The target is Endonuclease V from Candidatus Naiadarchaeales, or possibly one domain of it.

Target sequence: MEELFPQKLTLKEANEFQDKLAARLILEDDLNDSIEKIGAATMHTRGDFITISAAIFKTDSDLKKFEIIDKNIVREKSPFPAVPGLESFRDGEILTRILRGFSKPDLFFIEGHGVNHPHKLGLASHVGLALDLPTIAVSRDFIAGRIQTVDGKDAIVENGEARGAILKSGTLKIYVSPGHRISWQTAFELAKKCTKSIYPEPLKIVQQNMIEAINSAVKT

The site is mostly loops: a largely nonpolar stretch from S78 to L86, flanked by L11 and K12, by G47 and D48, by P118, and by R140 to A144. The binder is a 66-residue minibinder.

Starting sequence: MTYYDQLMAAFREAARRVGIKSLEEFEEDVVQFFKADDDDDDDDYAVIALRLRSGRVVKIKLPRRR

This is the structural model for those sequences.
């Protein structure tokens, strides 16, 4: 079995590992024409623990209704600190294990970064390779690149390559990037279709589930 | 300035504090990351500890992400 989440790497070794894996990403559309099941995952770190909330949704042809058909919320010790650009070494193995426990969706929305990342391997890209599934990253954080209008969209560009786009709602914005097996254009359009206000509904729902779980644990 | 640019600036400052002249040499000298014992002291800043090849620990501060 290939080790996709090695531990105890130096910074240089971690970045080199990311560069090597990033060369394996598929950034063209390689997903089902009809999207019927969507996965979503988010995480929250506090102290020495990470809480991961994930779910699989059945959806309609317009991507407007989302019914949970499976979900899981776990709290585990965090093996790695929150270092910008190295999040997948903290979260990726745990997240991959949890997501492998679900029935296979047509794609996953993952809170975090995708190919728009200093080493082109954000959490969604790393997990997408490990699952061998289409993944889309959505984040409120701008980690890399420059904003440039491409084809009527606020694209995120680095080295002449579009690596994502900005989805705006009034003064609020999120950064959308392909993870694996999807183009930046399709990743943006799917994120936009799933969004009613500022955030794709599957991600909003798993975030709400996570908050409720954290709040219940505190009260007890 | 991107959040990664802020990390690189923090690395340069840490390198200077320990007498390492280039960012590249500093990055090669960092062998471990871990959460600092005072990471939770500030809601606005995260504290990350870096272990160097010598065994010395240096701390950096980064604005927390949303």
């Amino acid at each position: 079995m290939e080790e996709l989440f090695p531990q105890k790497l130096t910074l240089k070794e971690a970045n080199e590992f990311q560069d090597k894996l990033a060369a394996r990403l598929i950034l063209e559309d390689d997903l089902n024409d009809s999207i019927e099941k969507i996965g979503a995952a988010t995480m929250h770190t506090r102290g020495d623990f990470i809480t991961i909330s994930a779910a699989i949704f059945k959806t309609d042809s317009d991507l407007k209704k989302f019914e949970i058909i499976d979900k899981n919320i776990v709290r585990e010790k965090s093996p790695f600190p929150a270092v910008p650009g190295l999040e997948s070494f903290r979260d990726g193995e745990i997240l991959t294990r949890i997501l492998r426990g679900f029935s296979k969706p047509d794609l996953f929305f993952i809170e975090g970064h995708g190919v728009n990342h200093p080493h082109k391997l954000g959490l969604a890209s790393h997990v997408g390779l490990a699952l061998d599934l289409p993944t889309i990253a959505v984040s409120r954080d701008f980690i890399a690149g420059r904003i440039q209008t491409v084809d009527g969209k606020d694209a995120i560009v680095e080295n002449g390559e579009a690596r994502g786009a900005i989805l705006k709602s009034g003064t609020l914005k999120i950064y959308v990037s392909p993870g694996h097996r999807i183009s930046w254009q399709t990743a943006f359009e799917l994120a936009k279709k799933c969004t009613k206000s500022i955030y794709p509904e599957p991600l909003k729902i798993v975030q709400q589930n996570m908050i409720e779980a954290i709040n219940s644990a505190v009260k007890t | 300035m991107t959040y990664y640019d802020q990390l690189m600036a923090a690395f340069r400052e840490a390198a200077r504090r320990v007498g390492i002249k280039s960012l590249e040499e500093f990055e090669e000298d960092v062998v471990q990351f871990f959460k600092a014992d005072d990471d939770d002291d500030d809601d606005d800043y995260a504290v990350i500890a870096l272990r160097l090849r010598s065994g010395r620990v240096v701390k950096i501060k980064l604005p927390r992400r949303r």

All structures and binding effects described here come from a predictive model, and none from a laboratory test. Mutations are always in the binder, and the residues they contact are the target's.

## Variant 1: F34W

F34, on the binder's first strand, only grazes target P81. With tryptophan there, the design is predicted to bind far worse and has no reliable pose. The larger ring may not fit, though so faint a contact explains little. The starting design stays.

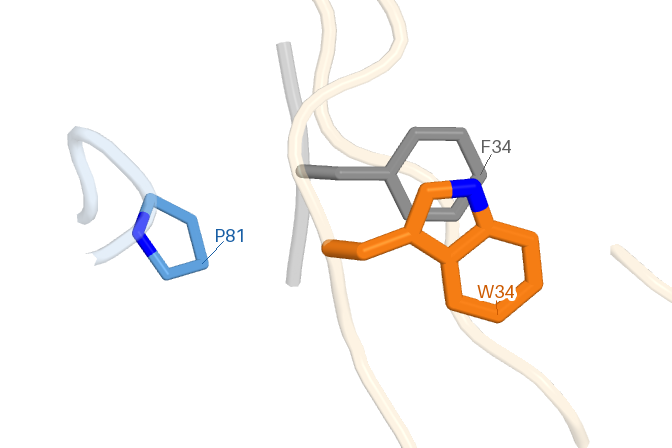
F34W beside target P81, with the old side chain gray, the new one orange and target residues blue. The close-ups each come from a single predicted structure, whose polar contacts are dashed; a bond that most other predictions lack is treated as absent in the text.

## Variant 2: L7F/E24D

L7 in the first helix rests on target V83 and P84, while E24 in the second has no lasting contact. The pair is predicted to improve binding and becomes the best design so far. F7 covers the same nonpolar residues with a broader surface, and D24 forms a salt bridge with target K12. Either could account for the gain.

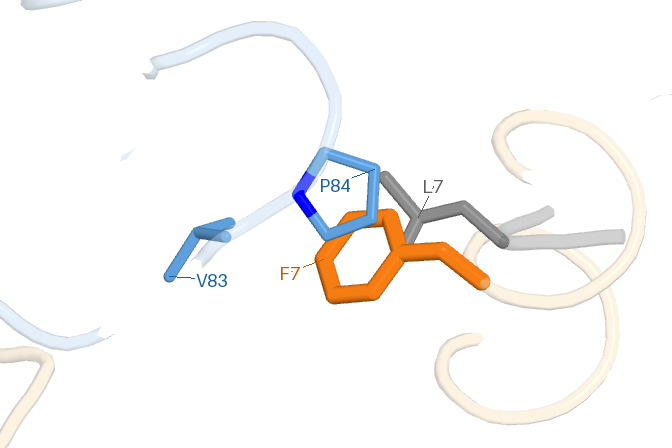
L7F with target V83 and P84.

## Variant 3: E27K

E27, in the second helix, lies against target L11 and K12 and makes a backbone hydrogen bond with K12. Lysine scores far above it and is carried forward. K27 keeps those contacts, adds a backbone bond with L11 and hydrogen-bonds to N15, although the binder's D24 loses its salt bridge. The longer side chain probably helps by reaching N15 and seating the backbone.

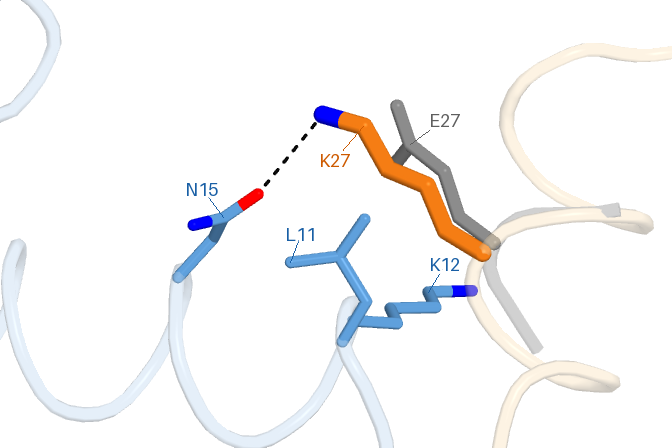
E27K with target L11, K12 and N15.

## Variant 4: F7M/F11D/R53E/R65D

In the first helix, F7 covers target V83 and P84, and F11 meets target L11. Among the loop residues, R53 brushes T10 and R65 pairs with D141. Predicted binding is far worse than for the best design so far, with no dependable pose. Aspartate against a leucine, or facing another aspartate, is a plausible cause, but the mutations cannot be separated.

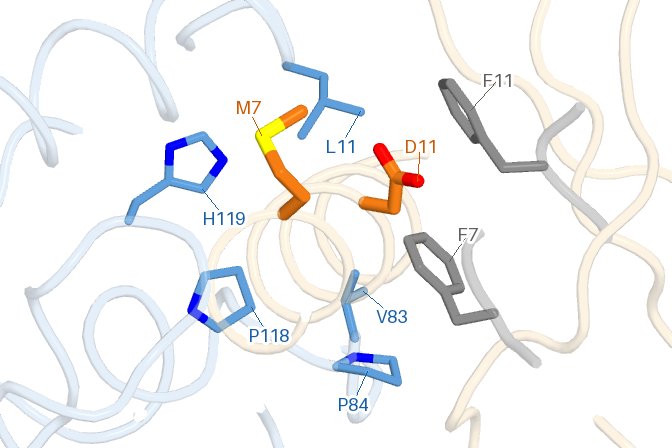
F7M and F11D laid onto the earlier design's pose, with target L11, V83 and P84.

## Variant 5: Y3L/F34L/K35Y/I48V

Y3 touches target P84, F34 grazes P81, the loop residue K35 forms a salt bridge with D48, and the binder's I48 sits on P81 and V83. This set is predicted to bind better and becomes the best design so far.

Y35 nestles among target G47, D48, S78 to P81 and R90, hydrogen-bonding to R90 and the backbone of S78 and F80. L3 adds packing on D141 and I143 and a backbone bond with F142, and its neighbors T2 and Y4 gain bonds to I143. L34 still grazes P81, and V48 keeps only P81. The tyrosine and the closer fit of the N-terminus are both likely contributors, though neither is tested alone.

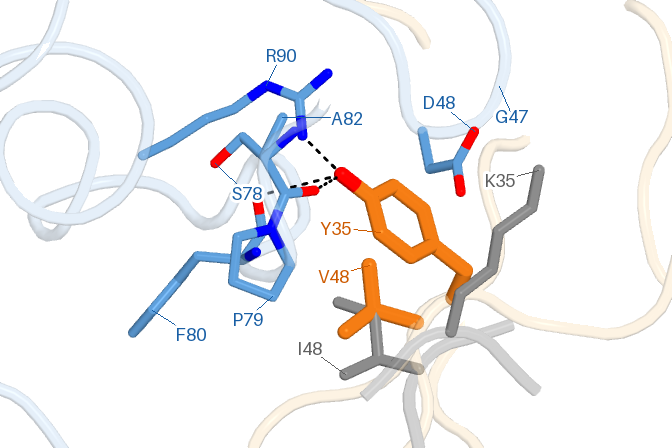
K35Y and I48V with target G47, D48, S78, P79, F80, A82 and R90.

## Variant 6: V31P/Y35R

V31, on the first strand, lightly touches target L9 and T10, and Y35 fills the niche by S78 to P81. The variant scores far below the best design so far and yields no trustworthy pose. Proline may disrupt the strand, and arginine would replace a well-fitted ring with a positive charge near target R90.

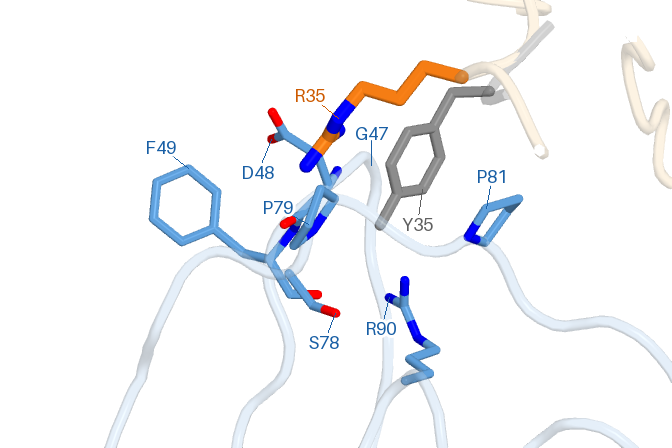
Y35R laid onto the earlier design's pose, with target D48, S78, P79, P81 and R90.

## Variant 7: V30F

The loop residue V30 lies against target L11, and their backbones share a hydrogen bond. This single mutation is predicted to impair binding severely, leaving the pose uncertain. There is probably too little room for a ring where the chains run so close.

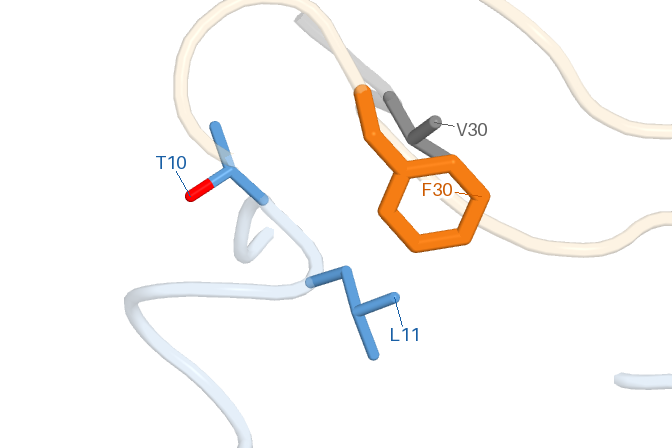
V30F laid onto the earlier design's pose, with target T10 and L11.

## Variant 8: D24Y/Y35D

In the best design so far, D24 again pairs with target K12, while Y35 occupies its niche. Replacing both is predicted to make binding far worse, and no reliable pose emerges. Tyrosine cannot form the salt bridge, and aspartate would bring a like charge toward target D48, so either may hurt.

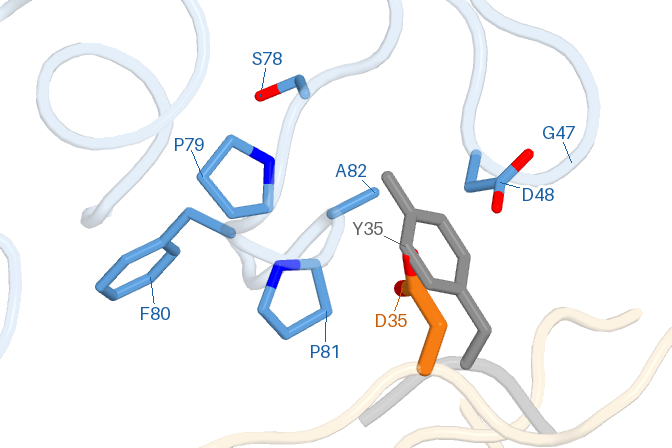
Y35D with target G47, D48 and S78 to A82.

## Variant 9: L3F/E28Y

L3 contacts target P84 and D141 to I143, and E28 in the second helix leans on K12. Together the mutations score far below the best design so far. The pose shifts: F3 moves to target L9 to L11, V83 and L86, the binder's Y4 leaves I143, and Y28 finds no stable partner. The ring at position 3 may fit the original site poorly, though Y28 could also drive the shift.

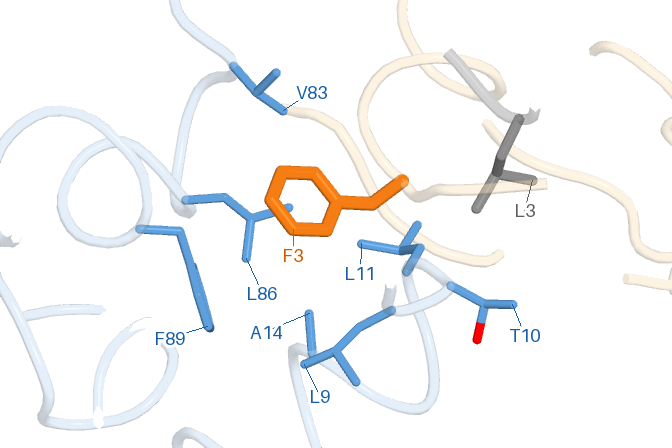
L3F with the old binder laid onto the new pose, beside target L9, T10, L11, V83 and L86.

## Variant 10: T2I/F33I

T2 lies along target F142 to A144 and hydrogen-bonds to the I143 backbone. F33, on the first strand, spans L11, F80, P81, V83 and L86. The variant is predicted to bind worse. I2 loses the hydrogen bond and A144, while I33 no longer reaches L11 or L86. The missing hydroxyl and the smaller nonpolar surface may both matter.

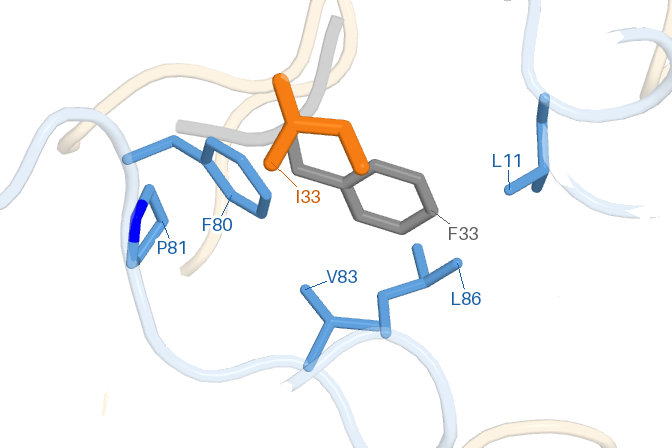
F33I with target L11, F80, P81, V83 and L86.

## Variant 11: A46Q

A46, on the second strand, has no consistent target contact. Glutamine leaves predicted binding about the same and is not kept. Q46 hydrogen-bonds to the backbone of target A82, but the binder loses V30's packing on L11 and Y35's bond to R90. These changes may cancel, or each may matter little.

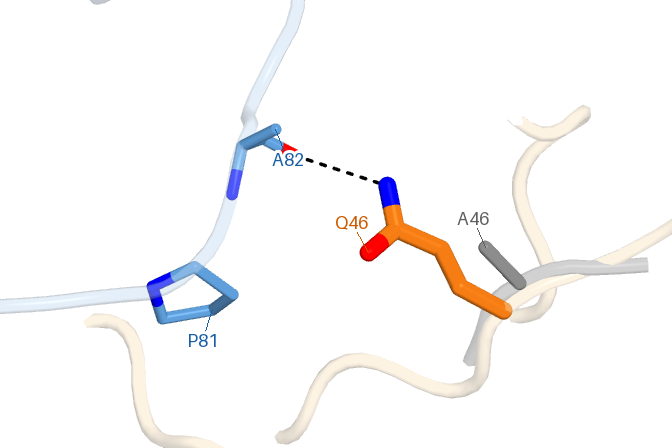
A46Q with target P81 and A82.

## Variant 12: T2Y/Y4W/V30S/R66Y

T2 and Y4 both hydrogen-bond to target I143, and Y4 also touches P118. V30 sits against L11, and the terminal R66 contacts R140 and D141. The combination is predicted to bind far worse, without a credible pose. Larger rings may crowd the N-terminus, and serine offers L11 less nonpolar surface, but no single cause can be assigned.

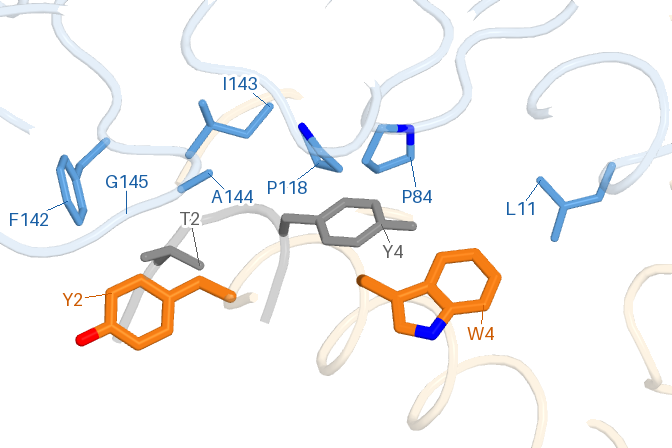
T2Y and Y4W with target P84, P118 and F142 to G145.

## Variant 13: V30I/Y35L/L62M/R65Q

V30 meets target L11, Y35 fills its niche, L62 skims A82 and P84, and R65 forms salt bridges with E87 and D141. These mutations score far below the best design so far. I30 preserves the L11 contacts and M62 remains marginal, but L35 touches only P81 and Q65 merely brushes D141. Losing the tyrosine's network and the arginine's charge probably explains most of the drop.

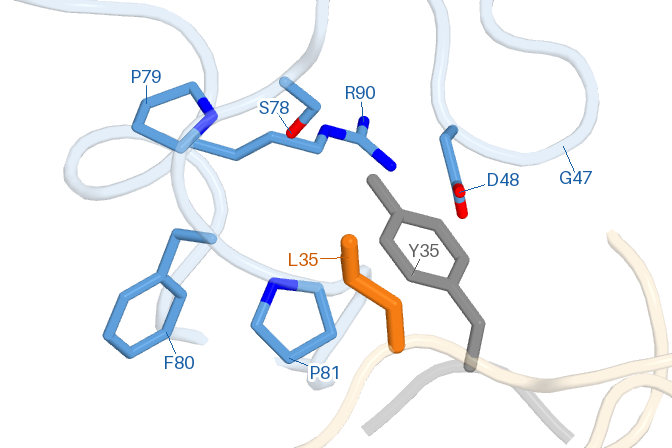
Y35L with target G47, D48, S78 to P81 and R90.

## Variant 14: F11I/F33W/Y35D/R66Y

The binder's F11 rests on target L11, F33 spans the nonpolar patch, Y35 sits in its niche, and R66 touches R140 and D141. The set is predicted to impair binding greatly. I11 hardly reaches target L11, W33 loses F80 and V83, and Y66 moves to H44 and R46. D35 retains only P81 and lies near the like charge of D48. Poorer packing and repulsion probably add up.

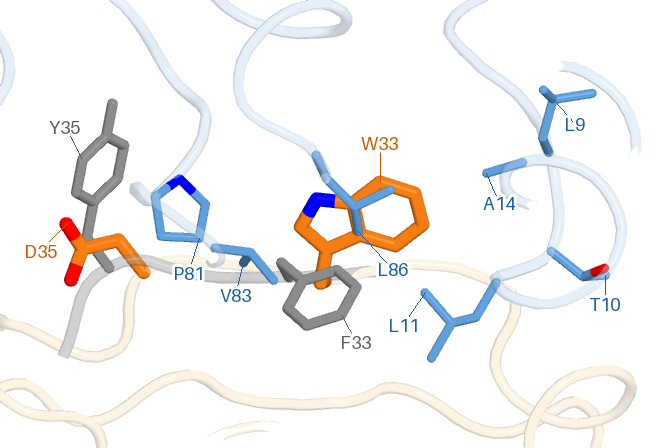
F33W and Y35D with target L11, P81, V83 and L86.

## Variant 15: L3F/Y4F

L3 and Y4 make backbone bonds with target F142 and I143 respectively, and also touch P84 and P118. With phenylalanine at both positions, the design is predicted to bind worse. The rings still pack, but both backbone bonds disappear, as does T2's bond to I143. Nonpolar contact apparently cannot make up for a poorer backbone fit.

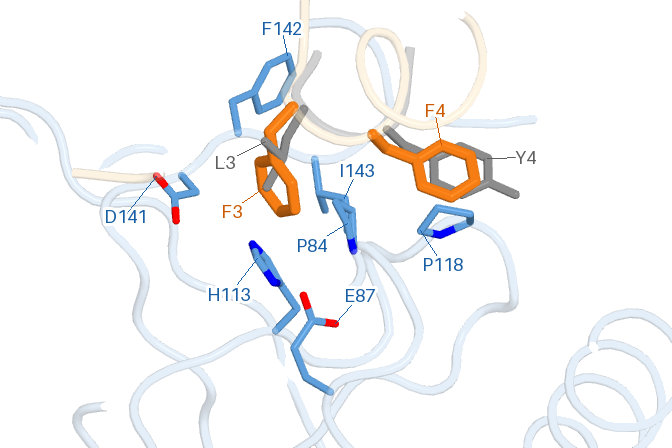
L3F and Y4F with target P84, P118 and D141 to I143.

## Variant 16: E28G

E28 leans on target K12. Glycine scores about level with it and is not adopted. G28 only skims T10 and K12, suggesting that the glutamate contributes little. The binder again loses V30's packing on L11 and Y35's bond to R90, so these may be dispensable too.

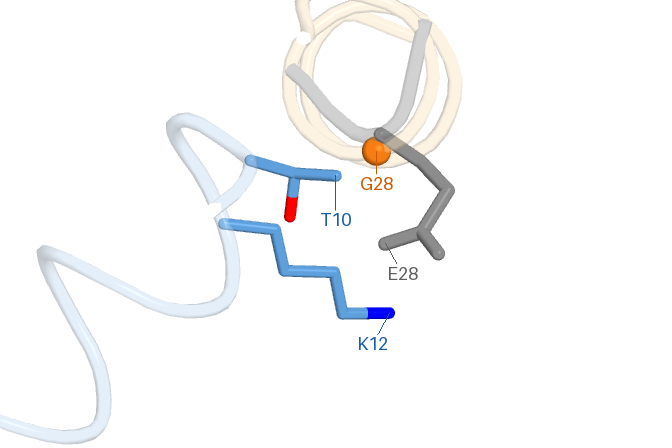
E28G with target T10 and K12.

## Variant 17: A9E

A9, in the first helix, makes no persistent contact. Predicted binding is essentially unchanged with glutamate, and the best design so far stands. E9 also stays clear of the target, which probably explains why the charge is tolerated.

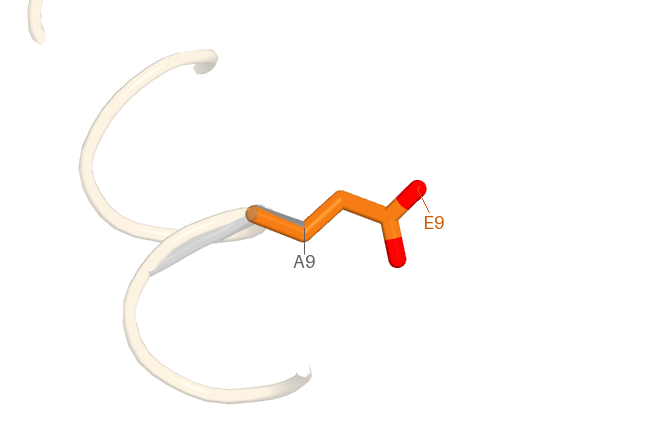
A9E, with no target residue close enough to draw.

## Variant 18: L3F/K27R/V30N/L34Y

L3 lies against target P84 and D141 to I143, K27 engages L11, K12 and N15, V30 meets L11, and L34 grazes P81. The variant scores far below the best design so far, and its pose is unresolved. Added bulk at positions 3 and 34 echoes earlier losses, but the arginine or asparagine could equally disturb the fit around target L11.

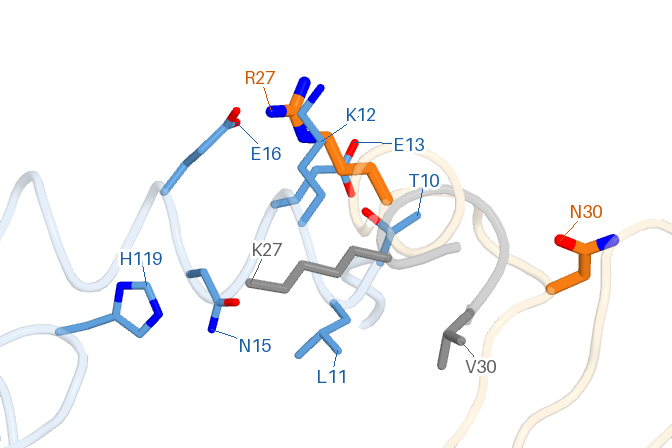
K27R and V30N laid onto the earlier design's pose, with target T10, L11, K12 and N15.

## The best design and what the target favors

The best design overall is variant 5, which carries Y3L/L7F/E24D/E27K/F34L/K35Y/I48V. It is predicted to bind far better than the start, with a confidently modelled interface.

Final sequence: MTLYDQFMAAFREAARRVGIKSLDEFKEDVVQFLYADDDDDDDDYAVVALRLRSGRVVKIKLPRRR

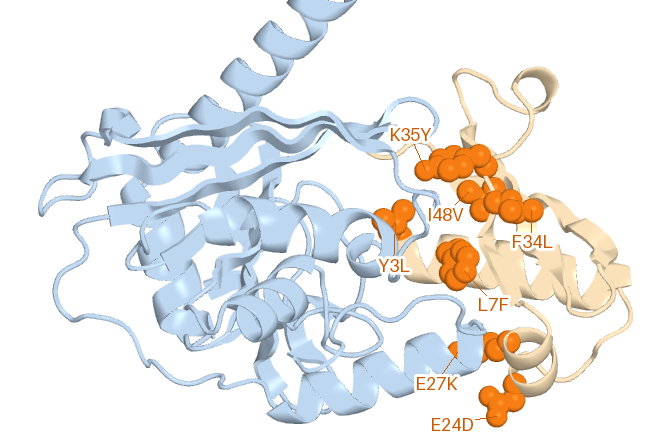
The final complex, with the target pale blue, the binder pale orange and side chains that differ from the start as orange spheres.

The predictions favor a nonpolar center, with binder F7 on target V83 and P84, F11 on L11, and F33 spanning L11 to L86's side of the patch. Around it they favor lysine at binder position 27 for target L11, K12 and N15, the clearest single gain, and tyrosine at 35 for the niche formed by G47, D48, S78 to P81 and R90. Every variant that replaces this tyrosine scores far lower, though each also carries other mutations.

At the edges, the predictions favor T2, L3 and Y4 hydrogen-bonded to the backbone of target F142 and I143, a compact aliphatic residue at 30, and complementary charges, with D24 facing target K12 and R65 facing E87 and D141. Binder positions 9, 28 and 46 tolerate the changes tried. The clearest things to avoid are phenylalanine at 30 and tryptophan at 34. Combined mutations also argue against phenylalanine at 3 and aspartate at 11, 35 or 65.